User: What is the target, and where does the binder sit on it? These are the sequences.

Target: MPDRTPADVRVREARPDQHDAVAAVLDAAMLRTDALDDSLDRGDVLVAIAEDRLLGALVLVQEEDAGGEHRHVDAVAVRPNRRGQGIGSALVESALARCGPDERLTAAFDADVRPFYESLGFDIEVRDGRLFGVS

Starting minibinder: SEEEFAKLIAEFKKKGEELKKAGDIVALQKLVKEMREEAEKMKGKDEKQYQILKELVKEFSRKFQTPQL

The predicted pose of the binder on its target:
Amino acid sequence: MPDRTPADVRVREARPDQHDAVAAVLDAAMLRTDALDDSLDRGDVLVAIAEDRLLGALVLVQEEDAGGEHRHVDAVAVRPNRRGQGIGSALVESALARCGPDERLTAAFDADVRPFYESLGFDIEVRDGRLFGVS
Amino acid sequence: SEEEFAKLIAEFKKKGEELKKAGDIVALQKLVKEMREEAEKMKGKDEKQYQILKELVKEFSRKFQTPQL
Repeated sequence: MPDRTPADVRVREARPDQHDAVAAVLDAAMLRTDALDDSLDRGDVLVAIAEDRLLGALVLVQEEDAGGEHRHVDAVAVRPNRRGQGIGSALVESALARCGPDERLTAAFDADVRPFYESLGFDIEVRDGRLFGVS
Repeated sequence: SEEEFAKLIAEFKKKGEELKKAGDIVALQKLVKEMREEAEKMKGKDEKQYQILKELVKEFSRKFQTPQL
């Protein structure tokens, strides 16, 4: 279990002037950025940074279901050459830390990503044939 | 070849639209994964084809986004 986030990596709330850099990381991962502007305005975008380089990003959105409002991970990506180094875990752990004890965080993913979210303590649900992680 | 690529794109679009209409999210996720794999093959080799495939991935993953970790 030596897969720790590299010591030089920090996770922080994104600044508005980082919009294009976040969009570029998400686009390089072939992810949509539809929610980015609104989430930035709410302080709901996290970035992983080493020195002055943005290595990854996570975008939170607000969603509502039968249990009320909750936070959802709309997108999370790490630059291709830095994947597999615990940076994604650091991003998701930071998102979890932003949730109060009564707040839920959800994520949707395919089966290949399920072990990642299970390792972070998410409970797995199936909704309309899709895998959801609930924390 | 360009002709083989055009056929691939047409097949991806056709199957993607069928799966969207059927509401088969699991099969659609598998198809999008195939699109991503093809896009990775074009990365660094044919930028135009890479961009076309990337836009297909975004189009057919509108209701979901797979983490890229």

Model: The target is a GNAT family acetyltransferase from Halobacteriales. Helices 2 and 3 of the 69-residue binder close around target M30, while the binder's tail runs past target L31 and R32 toward V76, F109 and F116. All structures and binding effects here are computed estimates, still to be confirmed by experiment.

User: Is the interaction with the target likely to be reinforced by T66N?

Model: Yes, it is predicted to be reinforced. In the binder's tail, threonine only grazes target L31, D110 and V113. Asparagine rests against D110 and hydrogen bonds to both its side chain and backbone, so the amide probably suits this acidic spot. The variant becomes the parent, the design on which further substitutions are made and judged.

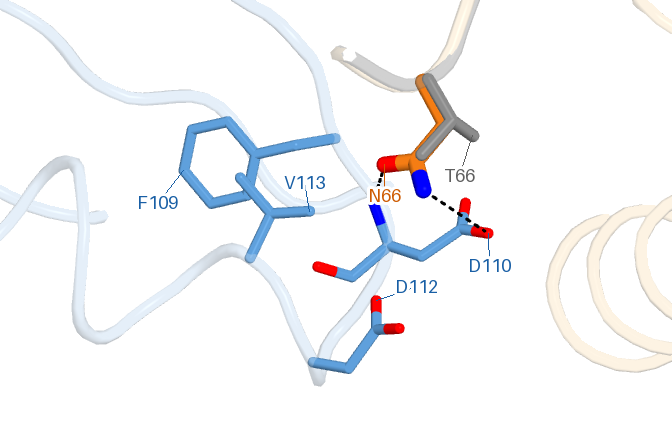
T66N, with the old side chain gray, the new one orange, and target F109, D110, D112 and V113 blue. These views use one predicted model apiece and draw its polar contacts as dashes; a bond that most other predictions lack is treated as absent in the text.

User: Does A39W reduce the binder's affinity for the target?

Model: Yes, predicted affinity falls sharply. A39, on helix 2, lies against target M30. The variant has no reliable pose, so its contacts are unknown, but tryptophan is probably too bulky for the space.

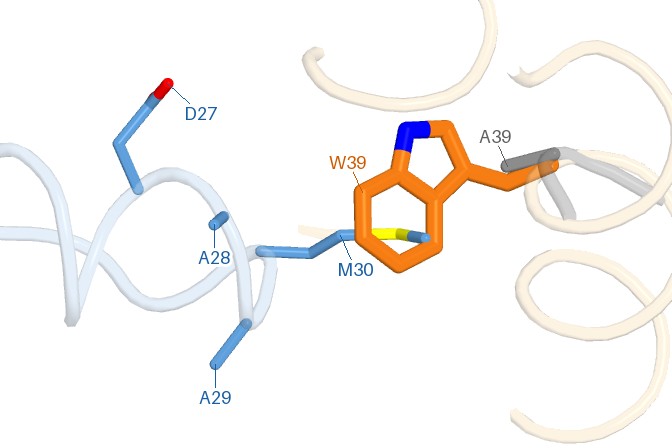
A39W laid onto the parent's pose, near target D27 to M30.

User: Is the variant with R62W and Q68E a weaker or stronger partner?

Model: Weaker, the predictions suggest. In the tail, Q68 contacts target A29, L31 and A77 and pairs its backbone with V76 and V78. Glutamate trades all this for packing and a salt bridge with target R83. W62 removes a positive charge near target R130 but only brushes R32. Losing the backbone pairing may be the main cost, though the trial doesn't separate the substitutions.

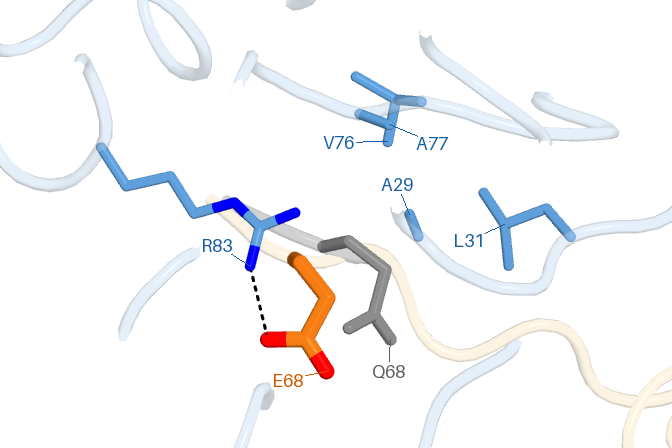
Q68E with target A29, L31, V76, A77 and R83.

User: Tell me whether the N66M variant gains or loses affinity.

Model: Neither; computed affinity is about the same. Methionine gives up asparagine's hydrogen bonds to target D110 but lies across A108, F109 and D110. Broader packing may make up for the lost polar contacts. The parent keeps N66.

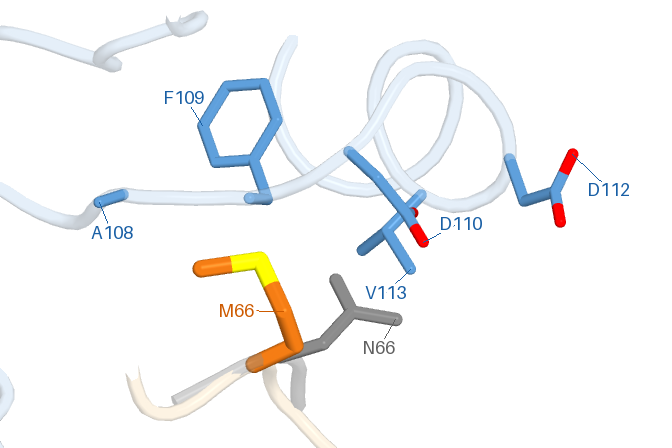
N66M beside target A108, F109 and D110.

User: Is N66D together with L69Q likely to hurt the interaction?

Model: Yes, it is expected to hurt badly. Aspartate forms a salt bridge with target R130, but replaces the hydrogen bonds to D110 with a like charge beside it. At the binder's tip, glutamine keeps the backbone bond to target G84 and touches G88, yet loses leucine's hydrophobic contact with V76 and F116. Either change could be responsible.

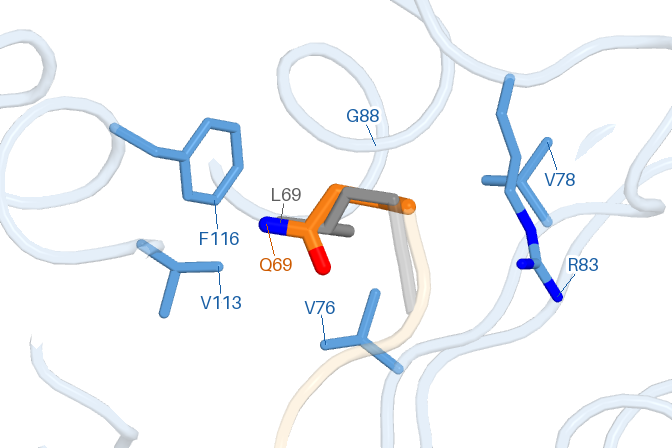
L69Q among target V76, G88 and F116.

User: Is the R36M variant predicted to be the better binder?

Model: No, it is predicted to be far worse. From helix 2, arginine hydrogen bonds to the backbone of target A29 and M30. Methionine still leans on M30, but its side chain cannot donate hydrogen bonds, which probably explains the drop.

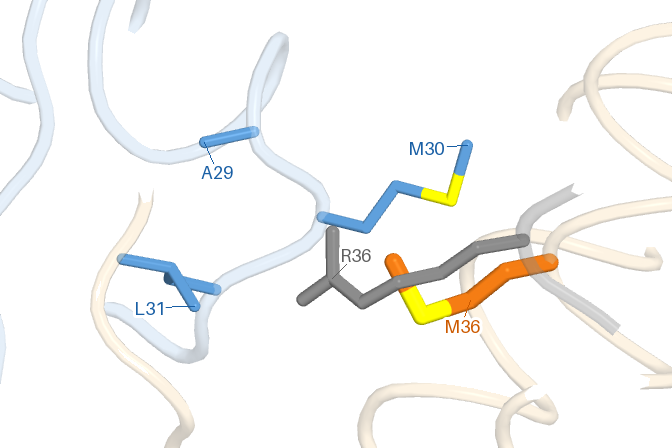
R36M next to target A29, M30 and L31.

User: Is P67D likely to reinforce the interaction?

Model: No, the modelled interaction is severely undermined. This tail proline nestles among target V76, F109, V113 and Y117. The variant cannot be placed with confidence, but burying a charge among those largely nonpolar side chains is likely to be costly.

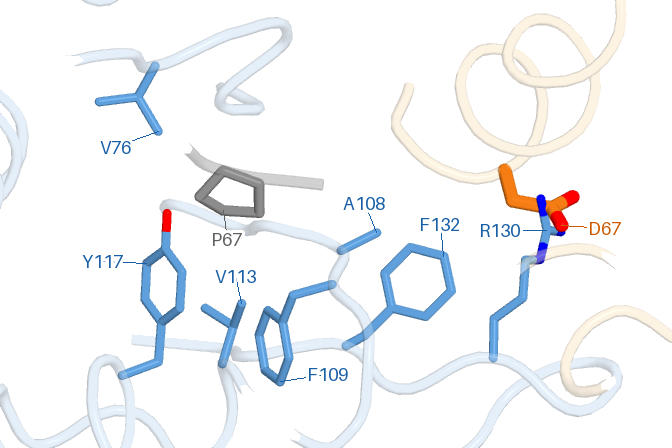
P67D laid onto the parent's pose, with target V76, F109, V113 and Y117.

User: Do I25L and Q65N together reduce affinity?

Model: Yes, they reduce predicted affinity. On helix 2, leucine touches target R130 just as isoleucine does. The tail changes more: Q65 lies against target L31 and R32 and bonds to the backbone of R32 and D74, whereas N65 bonds to the backbone of V73 and A108. Binder N66 also loses its bond to the target D110 side chain. A shifted tail is a plausible cause, though I25L may contribute.

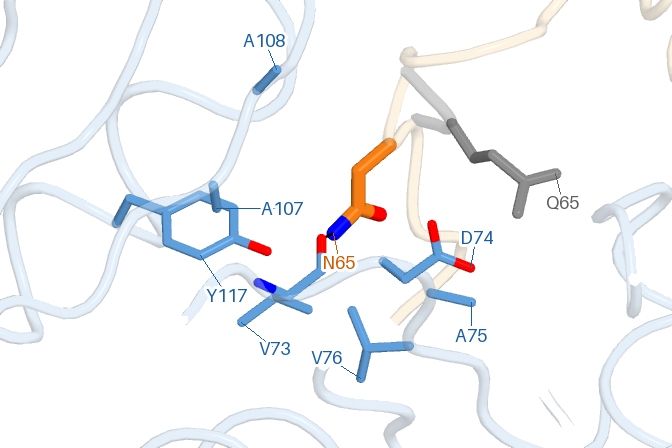
Q65N with target V73, D74 and A108.

User: Is the P67R variant a weaker or stronger partner?

Model: Weaker, by prediction. Arginine merely skims target V76, giving up proline's contacts with F109, V113 and Y117, and binder K33 and R36 lose polar contacts too. With both charges faring poorly, this pocket seems to prefer a compact nonpolar residue.

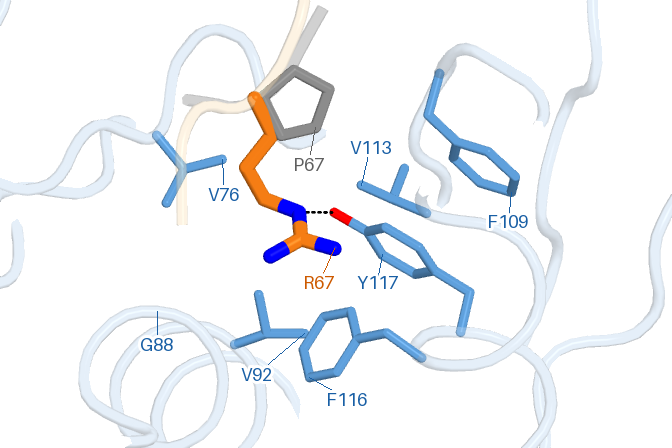
P67R near target V76, F109, V113 and Y117.

User: Tell me whether the variant with E40L and R62H gains or loses affinity.

Model: It gains predicted affinity. On helix 2, leucine contacts target M30 as glutamate does, and is plausibly a better match for that greasy side chain. Histidine only lightly touches target R32, but being mostly neutral, it may relieve arginine's repulsion with target R130. The backbone of binder F64 also gains a hydrogen bond to R130. Neither substitution can take the credit alone, and both pass into the parent.

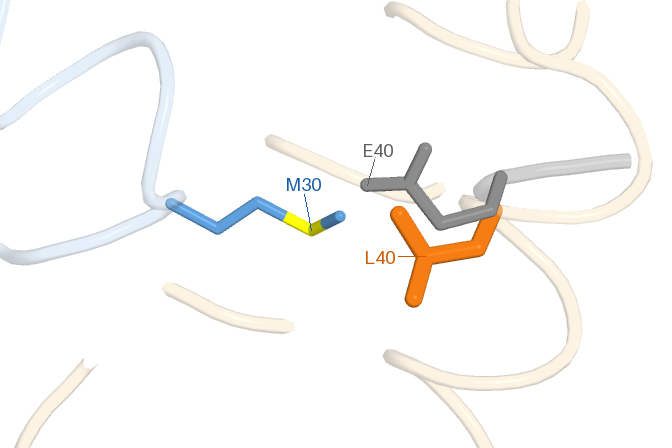
E40L beside target M30.

User: Is Q65N on its own likely to hurt this parent's interaction?

Model: Yes, it is expected to hurt. This time asparagine keeps glutamine's contacts with target L31, R32 and D74, and adds A75. However, neighboring binder F64 loses its packing against target H72 and A108 and its backbone bond to R130. The shorter side chain may tug the tail out of position to reach the same partners.

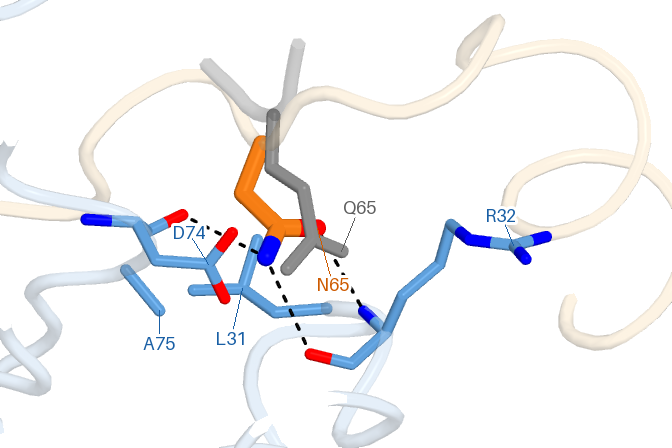
Q65N with target L31, R32, D74 and A75.

User: Is the F64M variant predicted to be the better binder?

Model: No, it is predicted to be worse. The phenylalanine ring sits against target H72, A108 and F132. Methionine instead touches A108, F109 and R130, and the backbone bond to R130 goes. A flat ring probably fits the target's aromatic H72 and F132 better than a flexible chain.

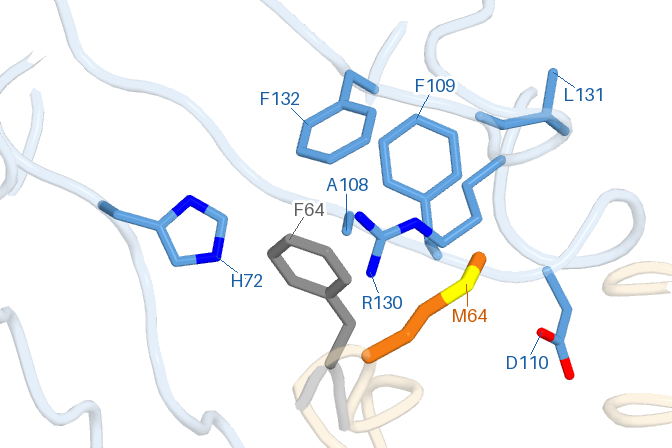
F64M among target H72, A108, F109, R130 and F132.

User: Is the interaction likely to be reinforced by Q65K?

Model: No, it is predicted to be undermined. Lysine retains the contacts with target L31 and R32, and exchanges glutamine's bond to the D74 backbone for a salt bridge with that residue. Meanwhile binder K58 loses its backbone bond to target R32, and binder F64 leaves target H72 and A108. The new charge pair apparently doesn't repay the disturbance.

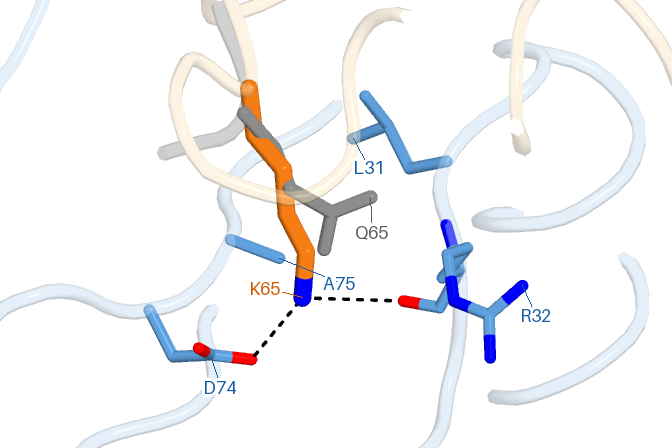
Q65K near target L31, R32 and D74.

User: Does A39E reduce the binder's affinity?

Model: Yes, computed affinity drops steeply. No trustworthy pose emerges, but glutamate would put a larger, charged group where alanine meets target M30. Taken with A39W, this suggests the position needs to stay small.

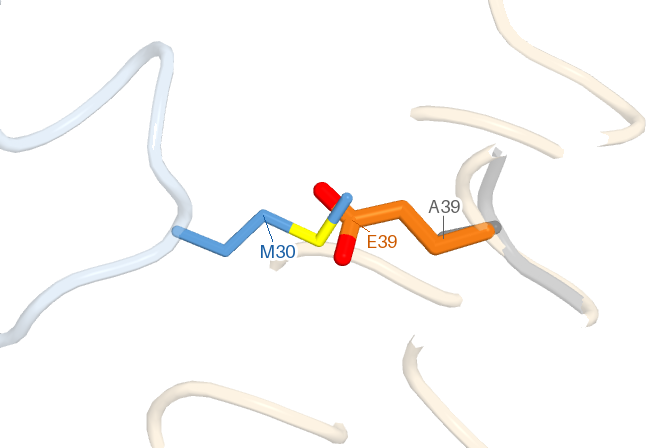
A39E laid onto the parent's pose, beside target M30.

User: Is the variant with K54I and V57F a weaker or stronger partner?

Model: Much weaker, according to the predictions. Both original residues touch target M30 from helix 3, and K54 also forms a salt bridge with target D27. Isoleucine cannot make that bridge, and phenylalanine may crowd M30. With two substitutions and no dependable pose, the cause remains uncertain.

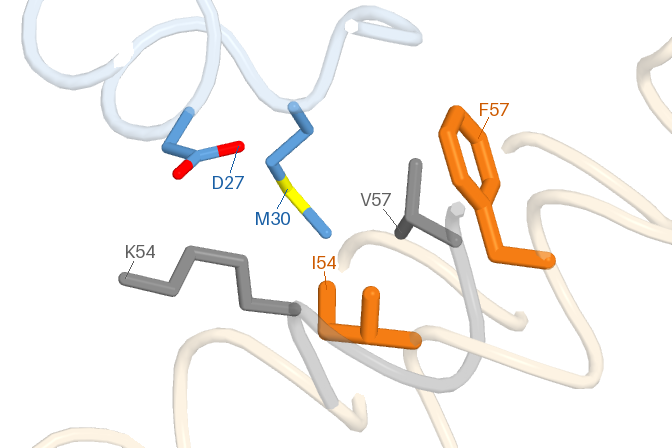
K54I and V57F with target D27 and M30.

User: Tell me whether the F64Y variant gains or loses affinity.

Model: It is predicted to gain affinity. Tyrosine preserves the ring's contacts with target H72, A108 and F132 and the backbone bond to R130, while its hydroxyl adds a hydrogen bond to target E63. Binder K33 also picks up a salt bridge with target D110. These gains seem to outweigh some lost contacts at binder P67 and L69, and Y64 joins the parent.

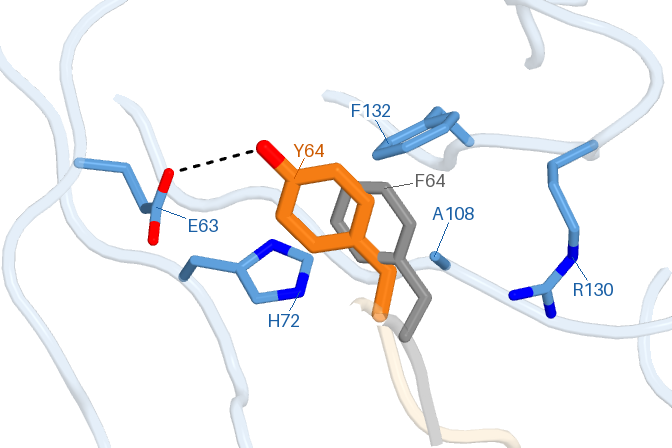
F64Y with target E63, H72, A108, R130 and F132.

User: Is V57P likely to hurt the interaction?

Model: Yes, the modelled interaction suffers. Proline touches target M30 as valine does, but binder K54 stops packing against target D27, and binder K33 loses its hold on target D110. Proline lacks the backbone hydrogen that helices use for bonding, so it may distort helix 3. The parent keeps V57.

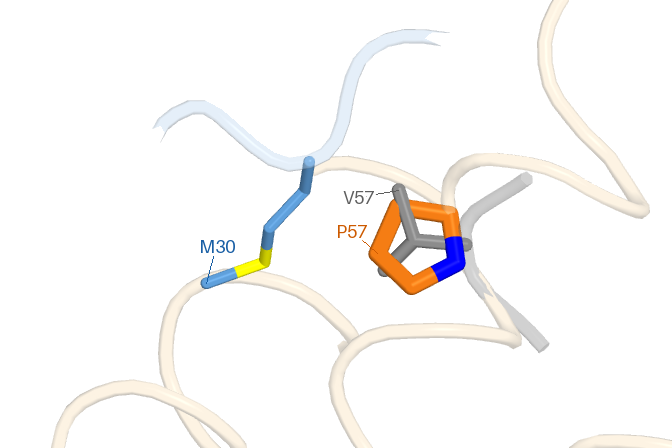
V57P beside target M30.

User: Which design is best overall?

Model: The one carrying E40L, R62H, F64Y and T66N. It is predicted to bind far better than the start, with a confidently modelled interface.

Final sequence: SEEEFAKLIAEFKKKGEELKKAGDIVALQKLVKEMREEALKMKGKDEKQYQILKELVKEFSHKYQNPQL

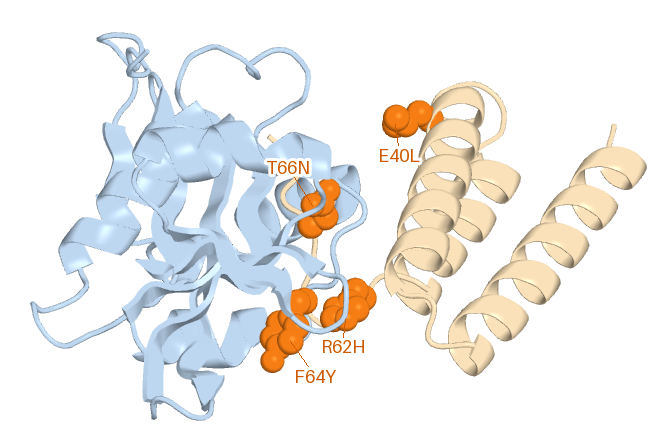
The whole final complex, with the target pale blue, the binder pale orange, and side chains that differ from the start as orange spheres.

User: What does this target want from a binder?

Model: The predictions favor a snug, nonpolar surround for target M30, made of a small residue at binder position 39, valine at 57 and possibly leucine at 40. Basic binder residues border it, with R36 bonding to the target's backbone and K54 and K58 pairing with target D27.

In the tail, they favor an aromatic ring at 64, best with a hydroxyl for target E63, then glutamine at 65, asparagine or methionine at 66 against target D110, and proline at 67. Backbone pairing at 68, a hydrophobic residue at 69 and histidine at 62 also look useful, though like L40 they are tested only in paired substitutions.

They disfavor bulk at 39, losing the arginine at 36, proline within helix 3, either charge at 67, and probably an acid beside target D110. A new salt bridge appears to be a poor trade when it costs the tail its existing packing and backbone hydrogen bonds.